# Designing a minibinder against a bacterial DUF4326 domain-containing protein

Target, a bacterial DUF4326 domain-containing protein: MPERVQLSRKKGWRMPPNTVSVARPTKWGNPFKVGRPGSGLPEHKTQQGAVSAFRRAILNPVGGHGHLLDFDPHEVVALRGKNLACWCLLHEPCHADVLLEIANRPLICEVTRV

Starting binder: GEEEELNWIAFQVGLVLEPQIKKELKEKGMSEEAINLTSRTVLGGLINAKSEEQIKIYFKATKKRAKKLSPKSQKEFREELKKILSQ

Predicted starting complex, target first:
């Protein structure tokens, strides 16, 4: 089961196999940030709010400001089956949760297989 | 909720259509960055937009993003989008 991984700077820590970083500055980074005045980027009150905005941007790019993403929303399927790493604490909401959910969600054609 | 399930269905429709759209644009000799932005714009407008106002807002935003592309890619994007919308 693909999982979230917390990045670490501790000596001896290494990225697990089959793991992709989705932290900034990768293209997978979340442009919706808590309390950060950005160069035109939306400001959000809570981490969950910023993560929810990220989810809407991928699934409803017209209504959810999808133009702020540095990737095409459909590229998320390329992350299927991979662990996703970010600096967020594992108990905190993280945009990596959204990427894991969408990338690994069963597709209608796969479920029906008829 | 129901709205989220409709968004998920729309996402999956986009997965089917996107490769076909990108293939057609690539066959026209467009740059990769122009192909990507044109494809996102068309898919958003055709599949995700729920009103003419949403389409206008989204296209304005994607045209603003187009300014970050090379001059050649910006021209390719503008010309192709005009052709698609005139059909």
């Amino acid at each position: 089961m693909p999982e979230r991984v917390q990045l670490s700077r501790k000596k001896g820590w290494r990225m697990p196999p089959n793991t992709v970083s989705v932290a900034r500055p990768t293209k997978w980074g979340n442009p919706f940030k808590v309390g950060r005045p950005g160069s035109g980027l939306p400001e959000h009150k809570t981490q969950q709010g910023a993560v929810s905005a990220f989810r809407r941007a991928i699934l409803n790019p017209v209504g959810g400001h999808g133009h702020l993403l540095d990737f095409d929303p459909h590229e998320v399927v390329a992350l299927r089956g991979k662990n996703l790493a970010c600096w967020c604490l594992l108990h905190e909401p993280c945009h990596a949760d959204v990427l894991l959910e969408i990338a690994n969600r069963p597709l209608i054609c796969e479920v029906t297989r008829v | 909720g129901e709205e989220e399930e409709l968004n998920w269905i729309a996402f999956q429709v986009g997965l089917v259509l996107e490769p076909q759209i990108k293939k057609e644009l690539k066959e026209k000799g467009m740059s990769e960055e122009a192909i990507n932005l044109t494809s996102r714009t068309v898919l958003g407008g055709l599949i995700n937009a729920k009103s003419e106002e949403q389409i206008k807002i989204y296209f304005k935003a994607t045209k603003k993003r187009a300014k970050k592309l090379s001059p050649k890619s910006q021209k390719e994007f503008r010309e192709e989008l005009k052709k698609i919308l005139s059909q």

All structures and binding effects described here were predicted by computation, and none was measured experimentally.

## Candidate 1: F11K

Against the target, the F11K form was predicted to perform far worse than the running best, here the starting binder. Phe11, in the binder's first helix, had rested against target Leu59, Pro73, His74, Val77 and Ile102, while its backbone hydrogen-bonded to His74. With lysine, no reliable complex could be modelled. A flexible, charged side chain was probably a poor substitute for an aromatic ring in this largely nonpolar patch.

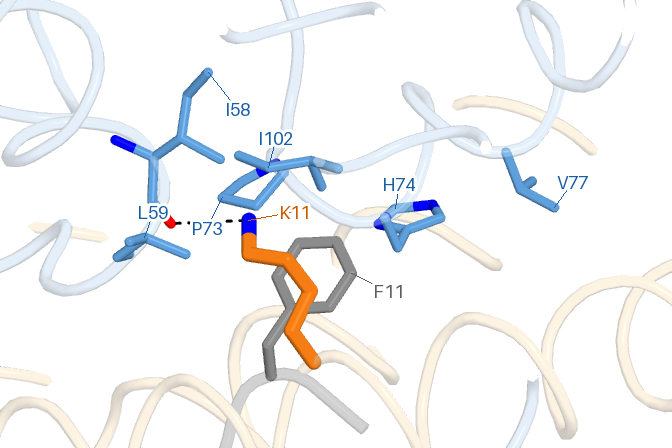
F11K beside target Leu59, Pro73, His74, Val77 and Ile102, with the old side chain gray, the new one orange and target residues blue. Only one of the repeated predictions is pictured each time, with dashes for its possible hydrogen bonds; the description keeps to bonds found in a majority of the models.

## Candidate 2: A49I

With A49I, the binder fell far short of the running best in the predictions. Ala49, in the loop between the binder's second and third helices, had touched target Val62. The isoleucine form had no dependable placement on the target. Although isoleucine suits valine chemically, its branched bulk may have crowded the site or strained the loop.

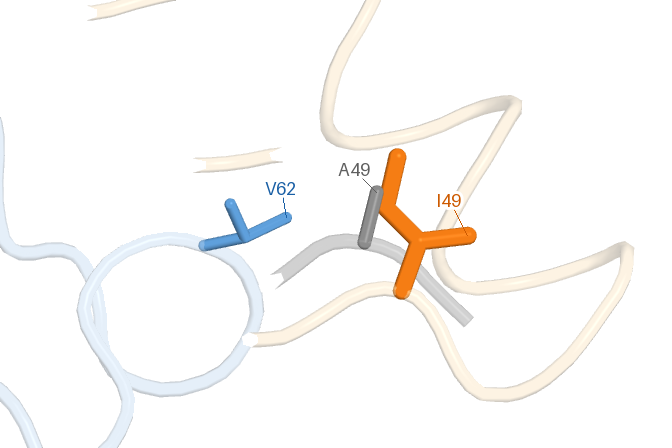
A49I near target Val62.

## Candidate 3: Q12L

Placed in the running best, Q12L appeared highly unfavorable to predicted binding. Gln12, in the binder's first helix, had lain against target Leu107 and Ile108 and hydrogen-bonded to the Ile108 backbone. The leucine form could not be positioned with confidence. Leucine matched the nonpolar neighbors but lacked a polar tip, suggesting that the hydrogen bond mattered more than added hydrophobicity.

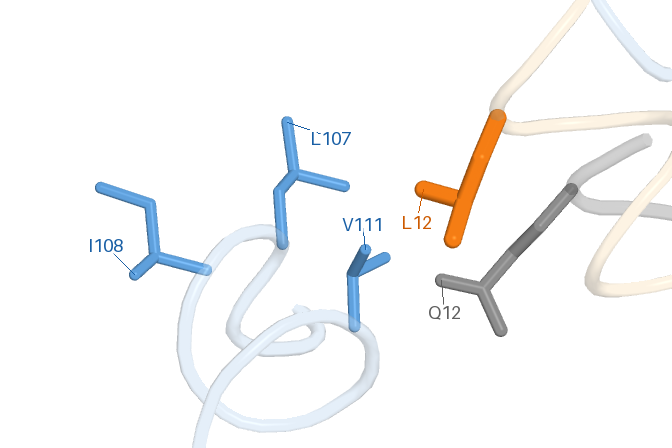
Q12L beside target Leu107, Ile108 and Val111.

## Candidate 4: Q54E/I57E

After Q54E/I57E, predicted affinity for the target was higher, and both swaps entered the running best. Both lay in the binder's third helix. Glu54 touched target Val62 as Gln54 had, and neither residue at position 57 made a persistent target contact. The contacts therefore did not explain the gain, and neither swap could be credited alone.

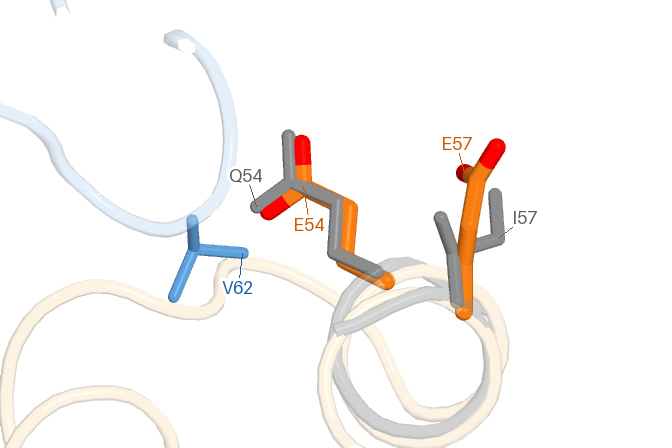
Q54E/I57E near target Val62.

## Candidate 5: E4F/G14Q/R65L

With the running best as the baseline, E4F/G14Q/R65L sharply lowered predicted affinity. In the binder's first helix, Glu4 had formed a salt bridge with target Arg55, and Gly14 had grazed target His74. In its third helix, Arg65 had paired with target Asp70 and hydrogen-bonded to the backbone of His67 and Leu69.

No trustworthy complex emerged. Removing the charged partners was a plausible cause, as was added bulk at position 14, but the effects could not be separated.

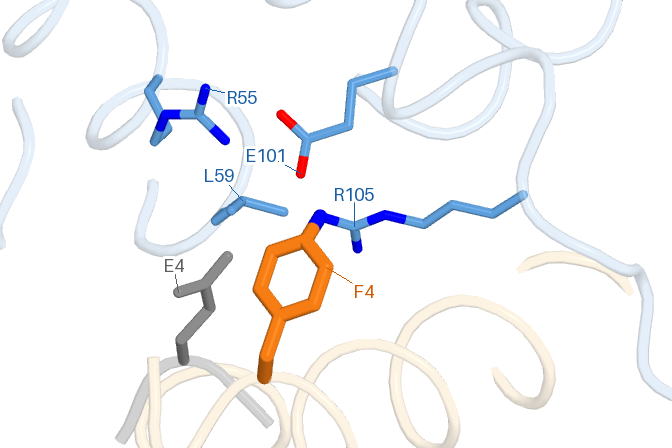
E4F near target Arg55, Leu59, Glu101 and Arg105.

## Candidate 6: N36Y

As a result of N36Y, predicted affinity toward the target was reduced. Asn36, in the binder's second helix, had leaned on target Asp72. Tyrosine kept that contact and added hydrogen bonds to the Asp72 backbone and to target Glu75. However, binder Lys22 and Arg40 lost their salt bridges to Asp72, and binder Phe11 lost contact with target Val77. The larger ring seemed to gain local bonds at the expense of the surrounding interface.

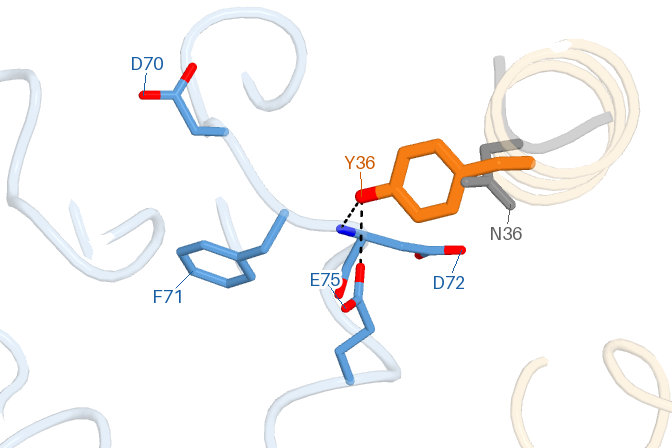
N36Y beside target Asp70, Phe71, Asp72 and Glu75.

## Candidate 7: Q12T/K22R/E54L

The Q12T/K22R/E54L form was computed to perform much worse against the target than the running best. Binder Gln12 had bonded to the target's Ile108 backbone, first-helix Lys22 had paired with target Asp72, and Glu54 had touched target Val62. The new binding arrangement was too uncertain to interpret. Arginine preserved the charge at position 22, whereas threonine may have been too short to reach Ile108, but no single swap could be blamed.

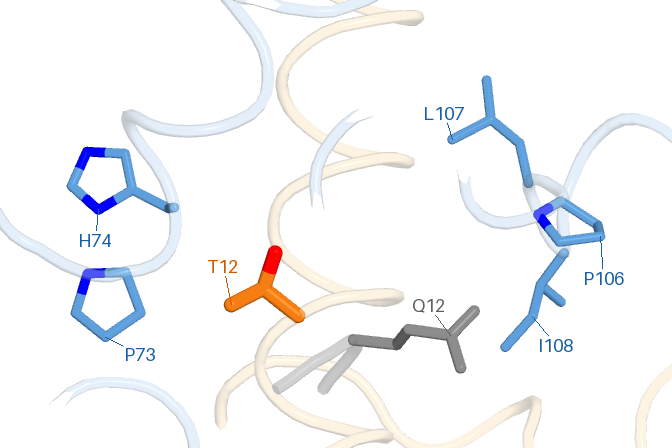
Q12T with target Pro106, Leu107 and Ile108 among the residues drawn.

## Candidate 8: F11V

When F11V was assessed, the modelled binder underperformed the running best by a wide margin. Binder Phe11 had spanned target Ile58, Leu59, Pro73, His74, Val77 and Ile102, and the valine form yielded no credible complex. Valine was nonpolar but probably too small to cover this patch, and its branching near the backbone also suited a helix less well.

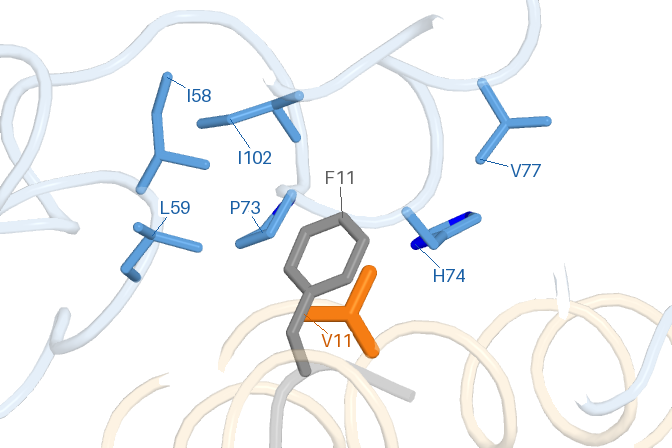
F11V amid target Ile58, Leu59, Pro73, His74, Val77 and Ile102.

## Candidate 9: K22Y

In the running best, K22Y seemed strongly unfavorable to computed binding. Binder Lys22 had formed a salt bridge with Asp72, in a target loop, and the tyrosine form was not reliably placed. The swap may have deprived that aspartate of a nearby positive charge, or introduced a ring that fitted poorly.

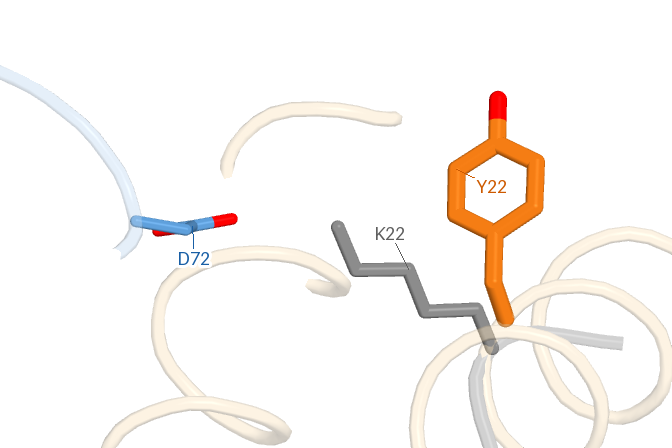
K22Y laid onto the earlier design's pose, near target Asp72.

## Candidate 10: Q12E

After Q12E, predicted affinity was about the same, and the running best was left unchanged. Binder Glu12 retained both the contacts with target Leu107 and Ile108 and the hydrogen bond to the Ile108 backbone. Elsewhere, binder Trp8 traded target Leu107 for Ile102, while binder Phe11 and Tyr58 lost contact with target Ile58 and Pro61, respectively. Glutamate shares glutamine's length and can also accept a hydrogen bond, which probably explained why it was tolerated where leucine was not.

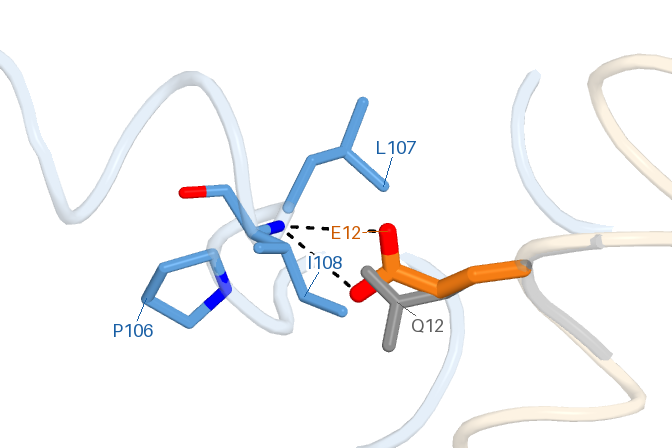
Q12E beside target Pro106, Leu107 and Ile108.

## Candidate 11: Q12E/E18K/R65K

Relative to the running best, Q12E/E18K/R65K greatly raised predicted affinity, and all three swaps were carried forward. Glu18, in the binder's first helix, had placed a negative charge close to target Asp72. Lys18 formed a salt bridge there instead, while still touching and hydrogen-bonding to target His74. Binder Lys22 gave up its own bridge to Asp72.

Binder Glu12 kept its bond to target Ile108. Binder Lys65 preserved arginine's links to target Asp70 and the Leu69 backbone, but not the bond to His67. Binder Arg40 and Ala49 also gained contact with target Pro73 and Val62, respectively.

Since Q12E alone had been neutral, the gain probably involved the other swaps. Turning repulsion into attraction at position 18 was the most plausible explanation, although E18K was not tested alone.

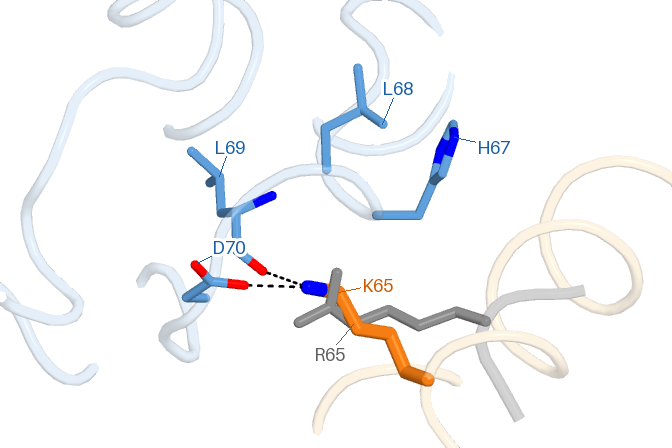
R65K beside target His67, Leu68, Leu69 and Asp70.

## Candidate 12: R40N

R40N caused a large loss of predicted affinity relative to the running best. Arg40, in the binder's second helix, had hydrogen-bonded to the backbone of target Gly66, Leu69 and Phe71 and rested against Asp72 and Pro73. Asparagine made none of those bonds and only brushed Asp72 and Pro73. Binder Lys22 regained its bridge to Asp72, but binder Phe11, Ala49 and Tyr58 each lost contact with a target neighbor. Asparagine apparently lacked the reach and the array of hydrogen-bond donors that let arginine hold this stretch of backbone.

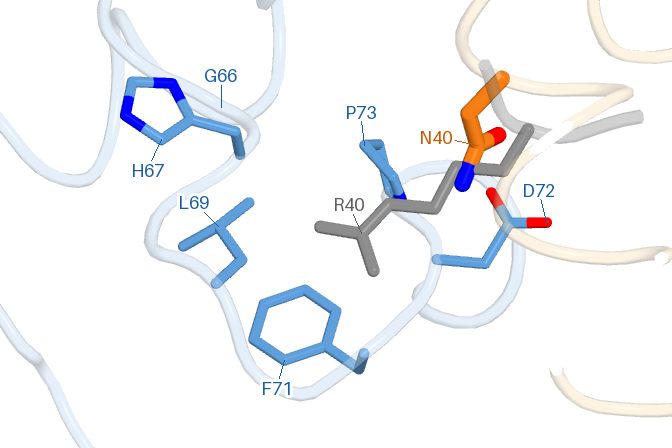
R40N near target Gly66, Leu69, Phe71, Asp72 and Pro73.

## Candidate 13: R40H

Against the target, the R40H form was expected to perform far worse than the running best. Binder His40 lay against target Pro61 and Pro73 but made none of arginine's backbone hydrogen bonds. New contacts from binder Lys18 to target Asp72 and binder Lys65 to target His67 did not compensate. Together with the asparagine result, this suggested that a shorter polar side chain could not replace arginine's guanidinium group.

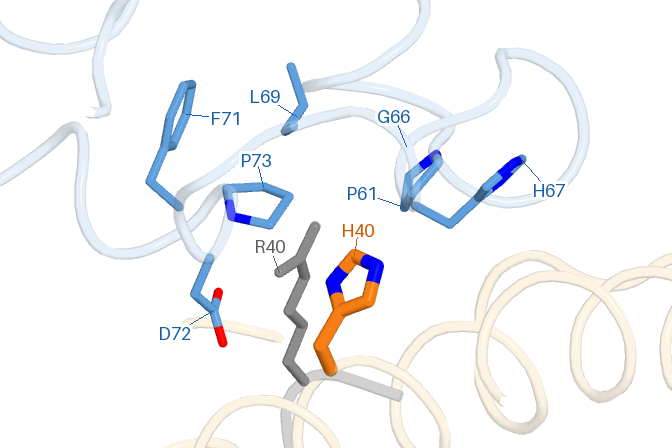
R40H near target Pro61, Gly66, Leu69, Phe71 and Pro73.

## Candidate 14: T62H

With T62H, the binder outperformed the running best in the predictions, and the swap was kept. Thr62, in the binder's third helix, had only skimmed target His67. Histidine settled against that residue, and binder Lys65 also came into contact with it. The larger, flat ring probably filled space that threonine had left open.

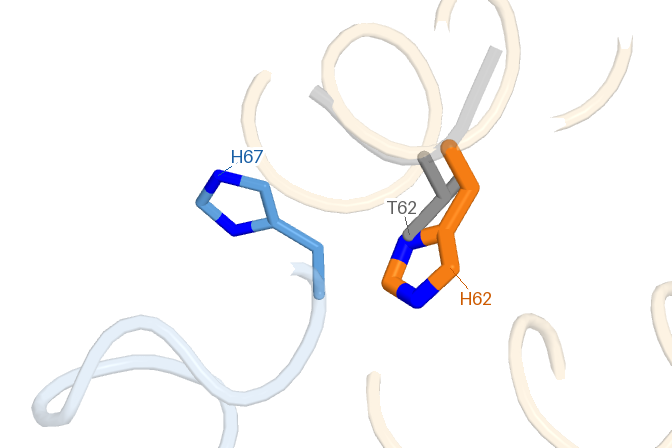
T62H beside target His67.

## Candidate 15: W8R/R40L/K65F

Introduced into the running best, W8R/R40L/K65F appeared very unfavorable to predicted binding. Trp8, in the binder's first helix, had covered target Leu59, Ile102 and Arg105. Binder Arg40 and Lys65 had bonded to the target backbone between Gly66 and Phe71, with Lys65 also pairing with Asp70.

The calculation gave no convincing complex. The swaps put a positive charge near target Arg105 and nonpolar groups where hydrogen-bond donors had been. Any of them could have contributed, although the other substitutions for Arg40 made R40L a likely factor.

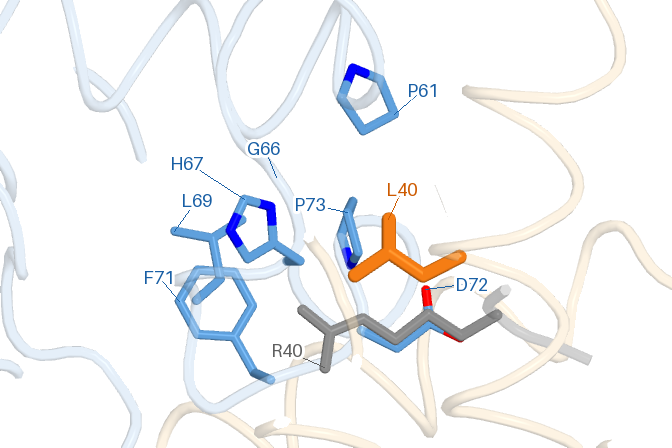
R40L laid onto the earlier design's pose, near target Gly66, Leu69, Phe71 and Asp72.

## Candidate 16: F11M

After F11M, predicted affinity for the target was much lower than that of the running best. Binder Phe11 had still occupied the patch around target Leu59, Val77 and Ile102, and the methionine form had no well-defined binding mode. Methionine is fairly large and nonpolar, so the result suggested that phenylalanine's rigid, flat shape also mattered.

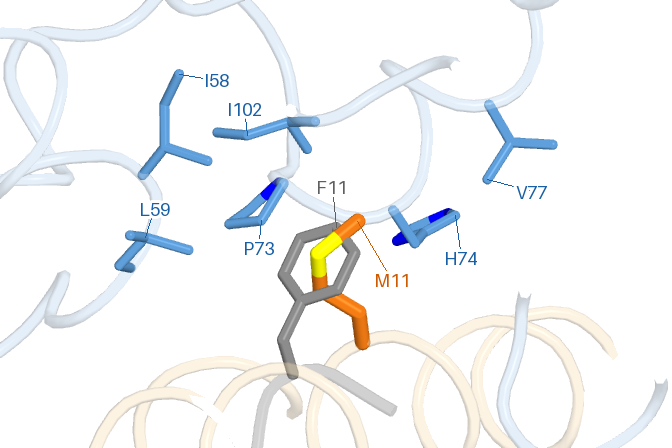
F11M amid target Ile58, Leu59, Pro73, His74, Val77 and Ile102.

## Candidate 17: F11Y/E12G

Compared with the running best, F11Y/E12G steeply lowered computed affinity. Binder Phe11 had filled the nonpolar patch, and binder Glu12 had touched target Leu107 and bonded to the Ile108 backbone. No secure model of the complex resulted. Tyrosine may have forced a hydroxyl among nonpolar residues, while glycine removed the bonding side chain and could have loosened the helix. Their individual effects remained unresolved.

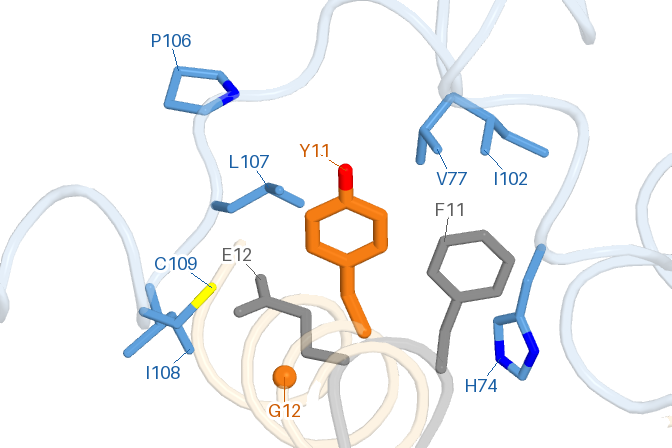
F11Y/E12G laid onto the earlier design's pose, near target His74, Val77, Ile102, Leu107 and Ile108.

## What this target wants from a binder

The overall best was candidate 14, which carried Q12E/E18K/Q54E/I57E/T62H/R65K. It had a confidently modelled interface and was predicted to bind far better than the starting binder.

Final binder: GEEEELNWIAFEVGLVLKPQIKKELKEKGMSEEAINLTSRTVLGGLINAKSEEEIKEYFKAHKKKAKKLSPKSQKEFREELKKILSQ

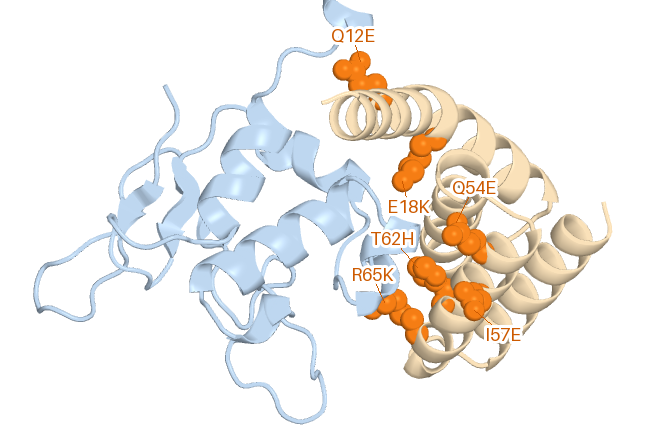
The whole final complex, with the target pale blue, the binder pale orange and side chains that differ from the start as orange spheres.

The predictions favored phenylalanine at binder position 11, flanked by Trp8 and Leu15, over the target's nonpolar surface around Leu59, Val77 and Ile102. They also favored arginine at binder position 40, bonded to the backbone of target Gly66, Leu69 and Phe71. At binder position 12, glutamine or glutamate supplied a polar tip that reached the target's Ile108 backbone.

Around these anchors, the favored design matched the target's charges, with binder Lys18 facing Asp72, Lys65 facing Asp70 and Glu4 facing Arg55. It also set binder His62 against target His67, and binder Ala49 and Tyr58 against target Val62. Glu54 and Glu57 helped as a pair, for reasons the contacts did not reveal.

The predictions argued against smaller or more flexible replacements for binder Phe11, shorter ones for Arg40, leucine at position 12, isoleucine at 49, and tyrosine at 22 or 36. A negative charge facing target Asp72 was probably also best avoided.